The target is a phage repressor from Clostridium.

Target sequence: MELENTAIRLKKLMQERKLRQVDLLEMLRPLCEKYNVKINKSDISQYLSGKVKPGQEKLSMIGMALNINEAWLMGYDVPKEKPHYIKTLSLTKEETTLLENYNKLNDLGKKEANKRVAELTEINIYI

Starting nanobody, numbered sequentially along the chain: QVQLVESGGGLVQPGRSLRLSCAASGYPLSNYNTAWYRQAPGKQRELVASIFNDDLPGYADSVKGRFTISRDNGKNTVYLQMNSLKPEDTAVYYCNVGGGAYWGQGTQVTVSS

Predicted structure:
């Protein structure tokens, strides 16, 4: 279901994040070089004005640069941010709690926690 | 809610090095792009270096070859190694995560004799 067009959503996002067009262009540069996609300043201006809708390759680059779901950027009724499991990892409740507790630790505590977890993996009944 | 703390700024002489750190809490930095911006007095903010969630780095032309961005996912920290510092590198350096979504408070870098 398409709710808004790409120009409206991209403009809103850049305003929320206080990004200038030059900021977006610079964010895109390493991606465009890696994937051999061309996006110049004129293209960005035209996408924001609504004169041109970005093609699939351009949308992919913009989504990667902004950490944004391409389908949301296209105007569909989907989450704006990419799902965490896009990294091919979905965390359970237990895994989330573990990470929350781990992140409360200082460097010394983190080293100790990593050591203890590694030691547990050496015990057959736990693997 | 991502919280970002920059550190490692200071006063150094030209030609010397500093390493900036951006430590994150709340969510793993491996899910996000991370970037360093800087803003000198009277100038607009500029992108200095970026590292994407697949470890692809990017650099502004003014710092390429002198600065190196890196990430340590185990410490949930992104670093900016700044070598061969010049007076024009003087600025407040800001860590940014998620393509502009989250910003740190900034750390001052001053390069002066």
């Amino acid at each position: 279901m398409e709710l808004e067009n790409t120009a409206i959503r991209l403009k809103k996002l850049m305003q929320e994040r206080k990004l200038r067009q030059v900021d977006l262009l610079e964010m895109l540069r390493p991606l465009c070089e890696k994937y051999n996609v061309k996006i110049n300043k004129s293209d960005i201006s035209q996408y924001l004005s609504g004169k041109v809708k970005p093609g699939q390759e351009k949308l992919s680059m913009i989504g990667m640069a902004l950490n944004i779901n391409e389908a949301w950027l296209m105007g569909y009724d989907v989450p704006k941010e990419k799902p965490h499991y896009i990294k091919t990892l979905s965390l359970t409740k237990e895994e989330t709690t573990l990470l929350e507790n781990y992140n409360k630790l200082n460097d010394l505590g983190k080293k100790e926690a990593n050591k203890r977890v590694a030691e547990l993996t050496e015990i057959n009944i736990y693997i | 809610q991502v919280q970002l703390v920059e550190s490692g700024g200071g006063l150094v002489q030209p030609g010397r090095s500093l390493r900036l750190s951006c430590a994150a809490s709340g969510y793993p930095l491996s899910n996000y792009n991370t970037a360093w911006y800087r803003q000198a007095p009277g100038k607009q903010r500029e992108l200095v270096a970026s590292i994407f969630n697949d470890d692809l780095p990017g650099y502004a032309d003014s710092v390429k070859g002198r600065f190196t961005i890196s990430r340590d996912n185990g410490k949930n920290t992104v670093y900016l190694q700044m070598n061969s510092l010049k007076p024009e590198d003087t600025a407040v350096y800001y860590c940014n995560v998620g393509g502009g979504a989250y910003w740190g408070q900034g750390t001052q870098v001053t390069v002066s004799s």

All structures and binding outcomes here are computed predictions, with no experiments behind them.

## Round 1: Position 30

Serine 30 in the binder's CDR1 loop, which has no lasting contact with the target, changes to glutamine. The predicted verdict is strongly destabilizing for binding. The variant cannot be placed reliably on the target, and the contacts do not say why. The starting design remains the parent.

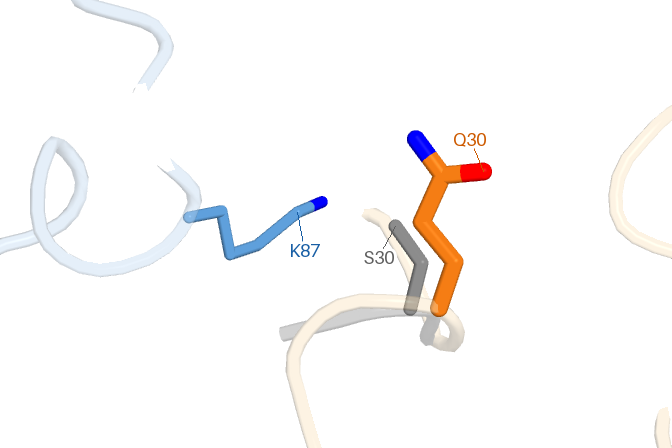
Serine 30 to glutamine near target Lys87, with the old side chain gray, the new one orange and the target blue. These views use one predicted model apiece and draw its polar contacts as dashes; only those that persist from model to model count as bonds in the text.

## Round 2: Positions 31, 56 and 57

Asparagine 31 in CDR1 changes to glutamine, while in CDR2 leucine 56 changes to valine and proline 57 to isoleucine. Asn31 rests on target Lys87, Leu56 lies against target Pro30, Leu31 and Lys34, and Pro57 grazes Pro30. Once these substitutions are made, the predicted interaction is strengthened, and the variant becomes the parent.

Gln31 hydrogen bonds to the backbone of target Tyr85, while Val56 and Ile57 keep their predecessors' contacts. Binder Tyr32 gains packing and a hydrogen bond with target His84, and binder Asp54 bonds to target Tyr35, though some packing on target Met27 and Asn67 is lost. The new hydrogen bonds may explain the gain, but no single substitution can take the credit.

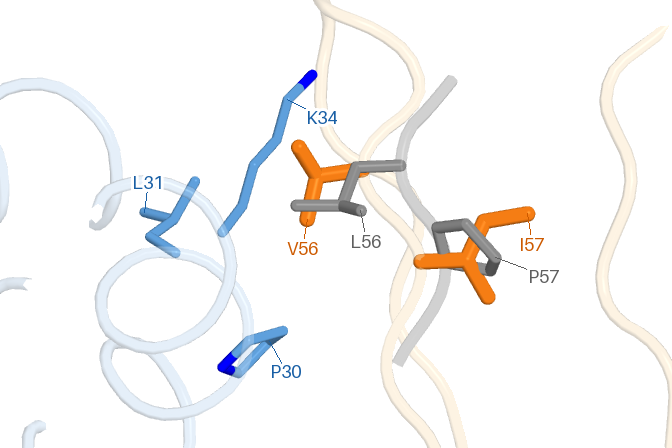
Leucine 56 to valine and proline 57 to isoleucine, beside target Pro30, Leu31 and Lys34.

## Round 3: Position 27

Tyrosine 27 in CDR1, which has no stable target contact in this parent, changes to lysine. Modeling suggests that this greatly loosens binding, so the parent stays. No dependable complex emerges, perhaps because the tyrosine helps shape its own loop.

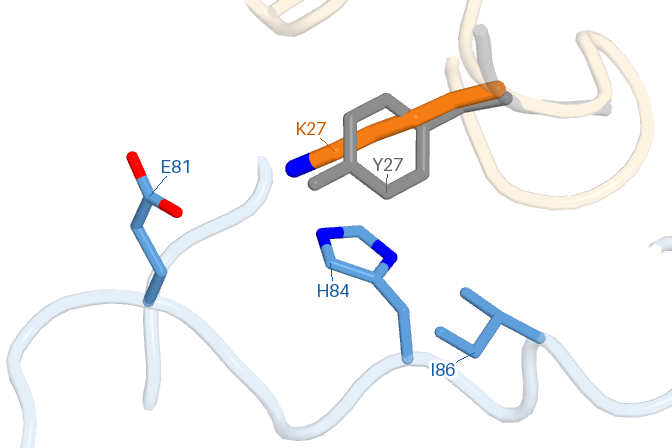
Tyrosine 27 to lysine, near target Glu81, His84 and Ile86.

## Round 4: Position 32

Tyrosine 32 in CDR1, which packs against and hydrogen bonds to target His84, changes to aspartate. The binder ends up with worse predicted binding, and Tyr32 is retained.

Asp32 bonds to target Asn67, while binder Asn33 loses its hydrogen bonds to that residue. The aspartate may be displacing a useful neighbor, a cost that new packing elsewhere on target His84 and Met27 apparently cannot repay.

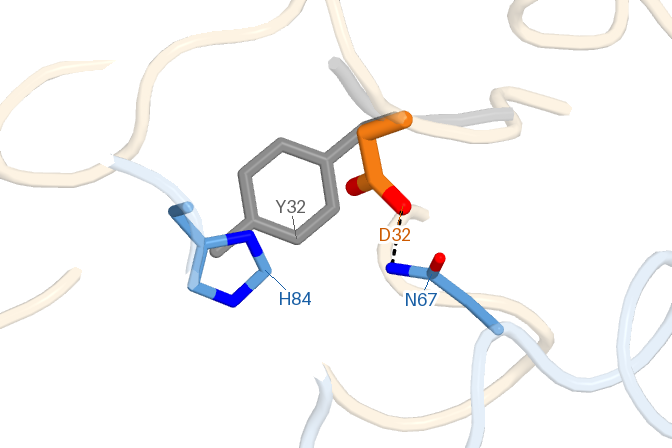
Tyrosine 32 to aspartate, with target Asn67 and His84.

## Round 5: Position 99

Glycine 99 in CDR3, whose backbone hydrogen bonds to target Arg17, changes to proline. The computed effect on binding is highly unfavorable, and the substitution is dropped. The variant finds no convincing position on the target. Proline's ring probably forbids the backbone shape that lets glycine reach Arg17.

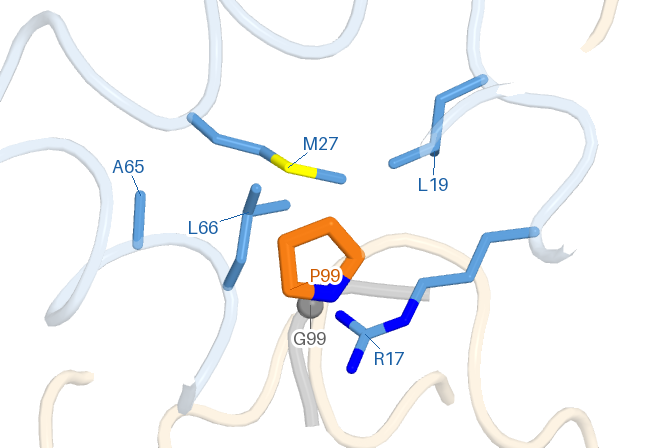
Glycine 99 to proline, near target Arg17, Leu19 and Met27.

## Round 6: Position 102

Tyrosine 102 in CDR3 only brushes target Glu81. Should it change to asparagine, recognition of the target is expected to continue about unaltered.

Asn102 has no steady partner, which suggests a peripheral position. Elsewhere, binder Asn33 gains packing on target Asn67 and binder Tyr32 loses its bond to target His84. The parent is kept.

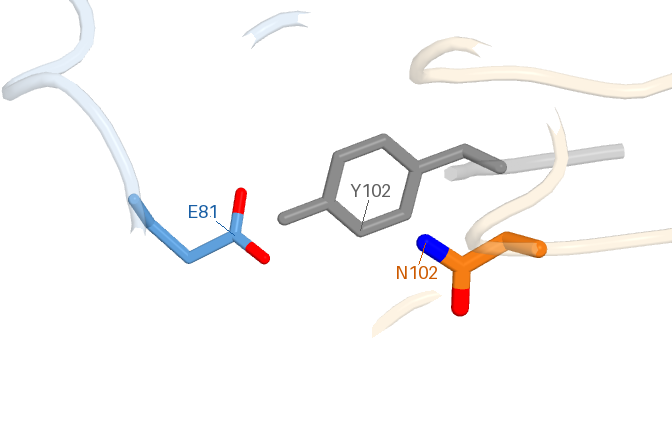
Tyrosine 102 to asparagine, beside target Glu81.

## Round 7: Position 53

Asparagine 53 in CDR2, in faint contact with target Asn67, changes to aspartate. The predicted verdict is stabilizing for binding, making this the new parent.

Asp53 forms a salt bridge with target Lys82. That is the likely source of the gain, since aspartate adds a complementary charge with almost no change in shape. As in round 6, binder Asn33 gains packing on Asn67 and binder Tyr32 loses its bond to target His84.

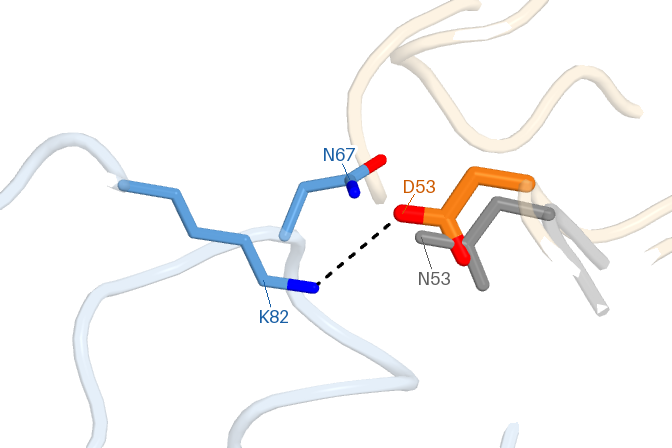
Asparagine 53 to aspartate, with target Asn67 and Lys82.

## Round 8: Position 54

Aspartate 54 in CDR2 hydrogen bonds to target Tyr35. Once it changes to asparagine, the modeled interaction is strengthened, and the substitution is carried forward.

Asn54 keeps the Tyr35 bond, so that contact does not need a charge. Binder Asp53 now bonds to target Asn67, and framework Asp61 forms a salt bridge with target Arg29. Removing an adjacent negative charge may let Asp53 settle into a better position.

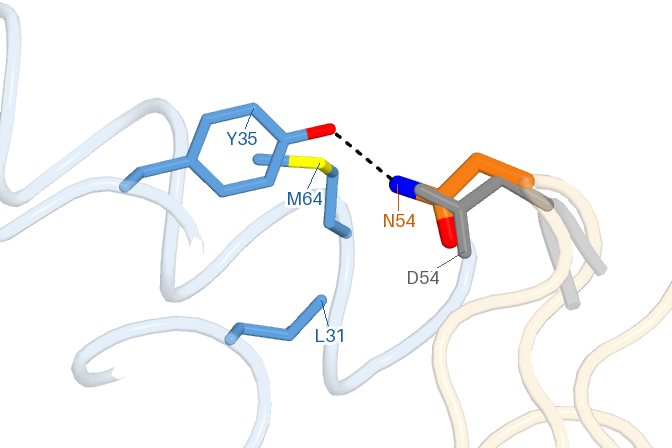
Aspartate 54 to asparagine, with target Leu31, Tyr35 and Met64.

## Round 9: Position 33

Asparagine 33 in CDR1 changes to leucine. The asparagine hydrogen bonds to the backbone of target Met64 and Ala65, and both bonds to and leans on target Asn67. The modeled complex suggests that binding loosens sharply, so the parent stands.

Leu33 merely packs against Ala65, and binder Asp53 also loses its bond to Asn67. Leucine is similar in size but lacks an amide, and new packing on target Met27 and Met64 seems a poor replacement for the polar network.

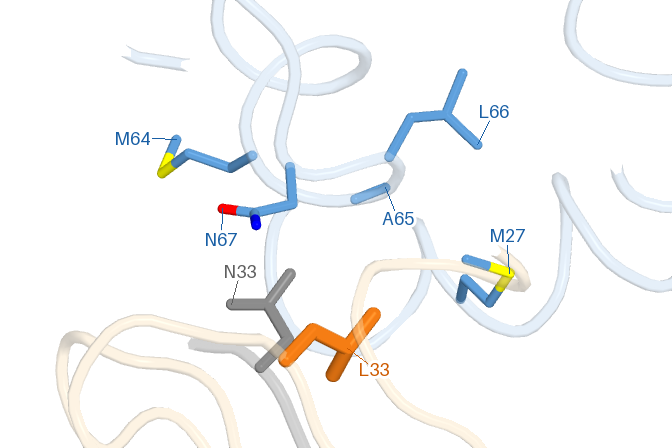
Asparagine 33 to leucine, near target Met64, Ala65 and Asn67.

## Round 10: Position 31

Glutamine 31 in CDR1, now resting on target His84, changes back to asparagine. The variant is predicted to bind about as well as before.

Asn31 also rests on His84, joined by binder Tyr32, so either amide appears to fit here. The parent keeps Gln31.

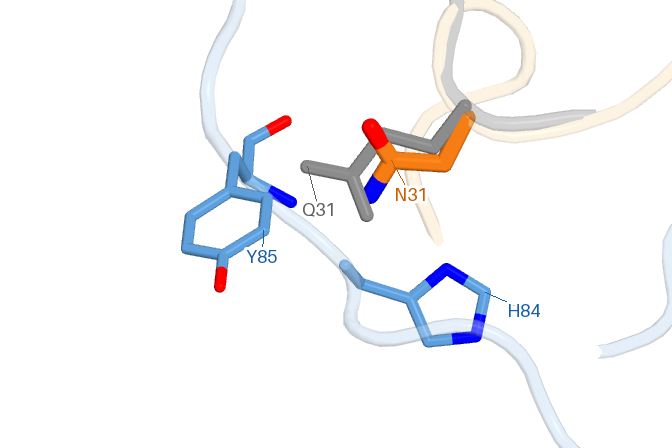
Glutamine 31 to asparagine, beside target His84 and Tyr85.

## Round 11: Position 32

Tyrosine 32 in CDR1, which now only skims target Asn67, changes to glycine. The predicted effect is very unfavorable, and the parent is unchanged. No reliable complex is found. So light a contact hardly explains the loss, but the tyrosine may brace a loop that glycine leaves too flexible.

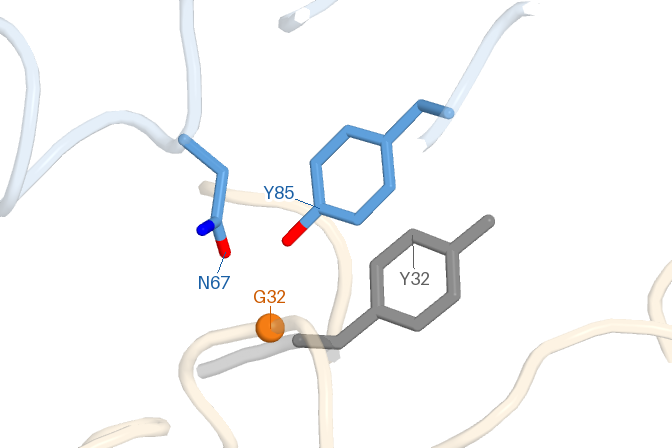
Tyrosine 32 to glycine, near target Asn67 and Tyr85.

## Round 12: Positions 33, 54 and 99

This round spans all three CDRs: asparagine 33 to methionine, asparagine 54 to glycine and glycine 99 to alanine. Asn33 bonds to target Met64, Ala65 and Asn67, Asn54 to target Tyr35, and Gly99 to target Arg17. With these substitutions, recognition is expected to deteriorate severely, and none is kept.

The binder shifts, with Met33 against target Met27 and Leu31, Ala99 against target Met27 and Leu66, and Gly54 lacking a steady partner. Binder Asp55 gains a salt bridge with target Lys34, but all three substituted positions lose their hydrogen bonds. That probably drives the decline, though their shares cannot be separated.

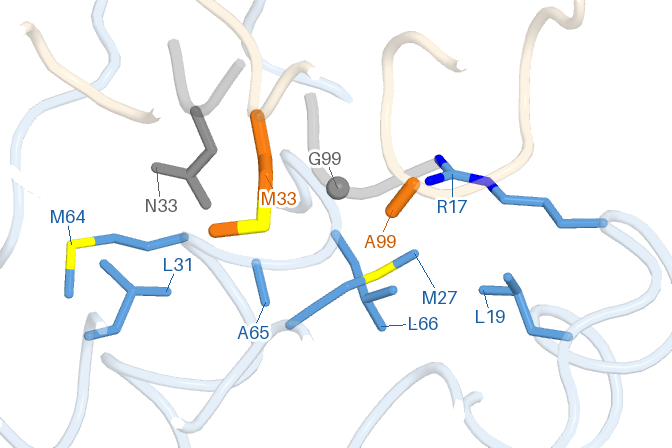
Asparagine 33 to methionine and glycine 99 to alanine, near target Arg17, Met27, Leu31 and Leu66.

## Round 13: Position 52

Phenylalanine 52 in CDR2, which lies against target Pro30 and Leu31, changes to tyrosine. The modeled complex suggests essentially no change in binding.

The ring keeps its packing, and Tyr52 adds a hydrogen bond to the backbone of target Met27. That bond may only repay the cost of taking the hydroxyl out of water. Phe52 stays.

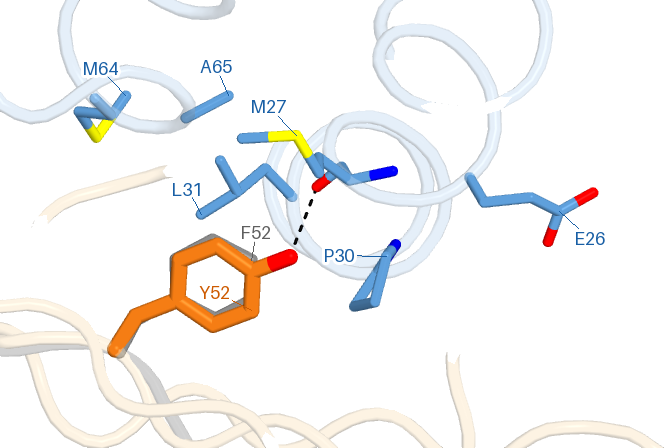
Phenylalanine 52 to tyrosine, with target Met27, Pro30 and Leu31.

## Round 14: Position 101

Alanine 101 in CDR3, just within reach of target Arg17, changes to glutamate. Predicted binding ends up about the same as the parent's.

Glu101 packs against Arg17 and forms a salt bridge with it. Competition from water and the cost of ordering a long side chain may cancel the benefit. The parent keeps Ala101.

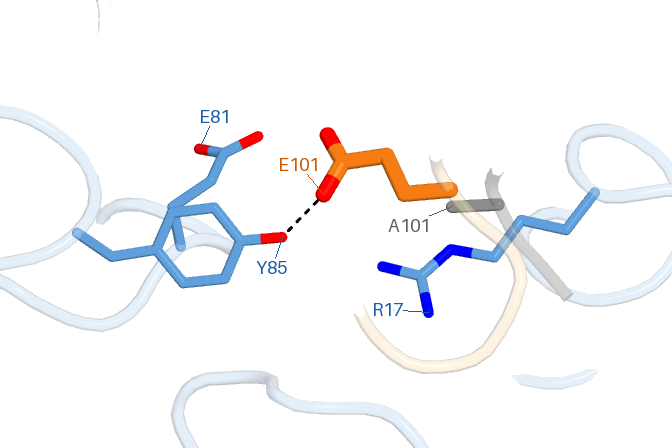
Alanine 101 to glutamate, with target Arg17, Glu81 and Tyr85.

## Round 15: Positions 27, 98 and 100

Tyrosine 27 in CDR1 changes to arginine, while in CDR3 glycine 98 changes to tyrosine and glycine 100 to leucine. Tyr27 has no steady partner, the Gly98 backbone bonds to target Arg17, and Gly100 grazes target Arg17, Leu19 and Met27. The computed effect is strongly unfavorable, so the parent remains.

Tyr98 keeps the backbone bond and packs against Leu19 and Met27, Arg27 brushes target Glu81, and Leu100 makes no lasting contact. Binder Gly99 loses its bond to Arg17. Bulkier residues may distort the glycine-rich loop, although losing Tyr27 could also be responsible.

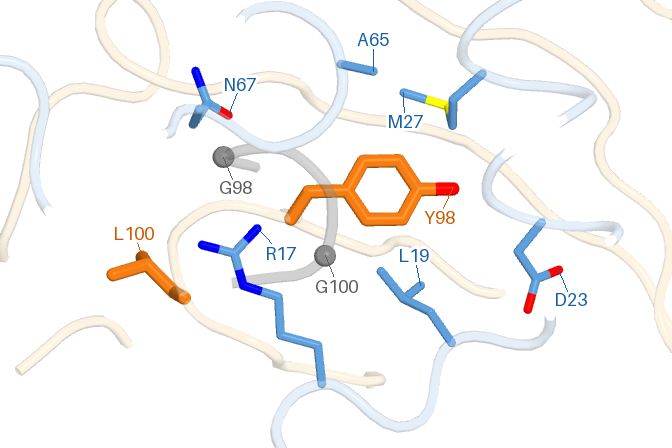
Glycine 98 to tyrosine and glycine 100 to leucine, near target Arg17, Leu19 and Met27.

## Round 16: Position 32

Tyrosine 32 in CDR1 lightly contacts target Asn67. Once it changes to phenylalanine, the predicted interaction is badly undermined, and Tyr32 stays.

The variant has no trustworthy placement, although only a hydroxyl is missing. The contacts do not explain this. Since aspartate costs less in an earlier parent than glycine or phenylalanine does in this one, a polar group may matter here.

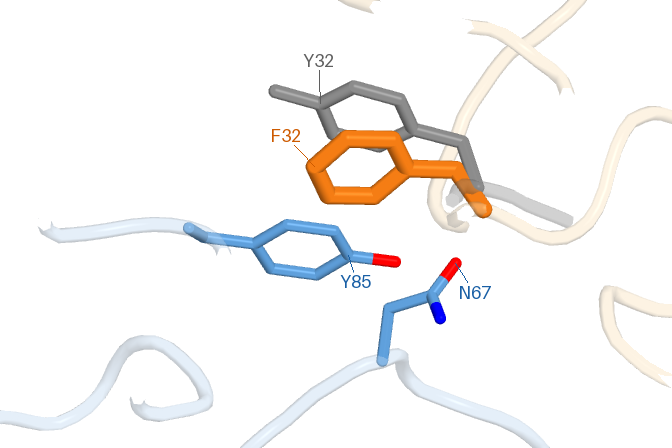
Tyrosine 32 to phenylalanine, near target Asn67 and Tyr85.

## Round 17: Positions 27, 32 and 58

Tyrosines 27 and 32 in CDR1 both change to phenylalanine, and glycine 58 in CDR2 to valine. Tyr27 has no regular contact, Tyr32 skims target Asn67, and Gly58 grazes target Pro30. Modeling suggests much looser binding, and the variant is set aside.

No credible complex emerges. Phe32 alone does comparable damage, so the other two substitutions cannot be judged.

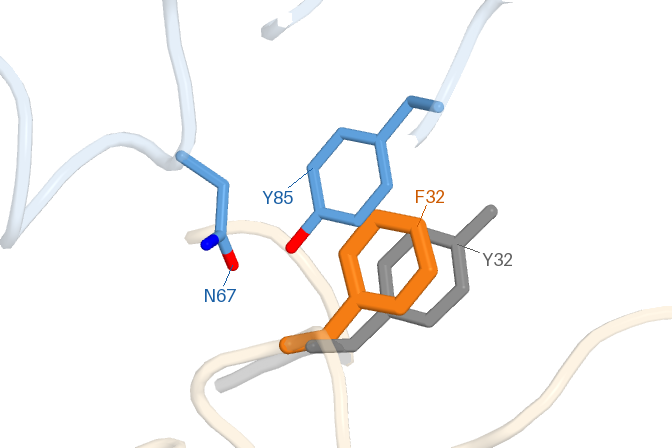
The tyrosine 32 to phenylalanine substitution, with target Asn67 and Tyr85.

## What this target wants

The best design comes from round 8 and carries Gln31, Asp53, Asn54, Val56 and Ile57. It is predicted to bind far better than the starting nanobody, with moderate confidence in its interface.

Final sequence: QVQLVESGGGLVQPGRSLRLSCAASGYPLSQYNTAWYRQAPGKQRELVASIFDNDVIGYADSVKGRFTISRDNGKNTVYLQMNSLKPEDTAVYYCNVGGGAYWGQGTQVTVSS

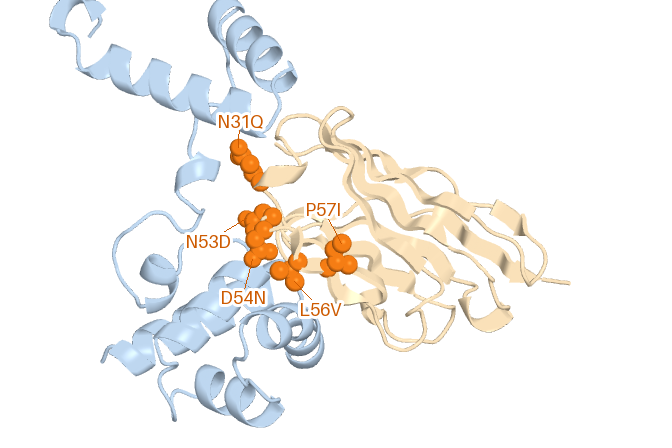
The final complex, with the target pale blue, the binder pale orange and side chains that differ from the start as orange spheres.

The predictions favor a polar center on the binder: a small amide at 33 for target Met64, Ala65 and Asn67, an acid at 53 for target Lys82, and a neutral amide at 54 for target Tyr35. Beside it, an aromatic ring at 52 and an aliphatic side chain at 56 cover the target helix at Pro30 and Leu31, while either amide at 31 suits target His84.

The backbones of binder Gly98 and Gly99 hold target Arg17. The framework contributes too, with Gln44 and Arg45 bonding to target Arg20, Leu47 resting on target Glu26, and Arg45 and Asp61 pairing with target Asp23 and Arg29, respectively.

The predictions argue against a hydrophobic residue at 33, proline at 99, glutamine at 30, lysine at 27 and, less certainly, bulk at 98 and 100. They also favor keeping Tyr32, despite how little of the target it touches. Extra polar contacts from Tyr52 or Glu101 bring no clear predicted gain.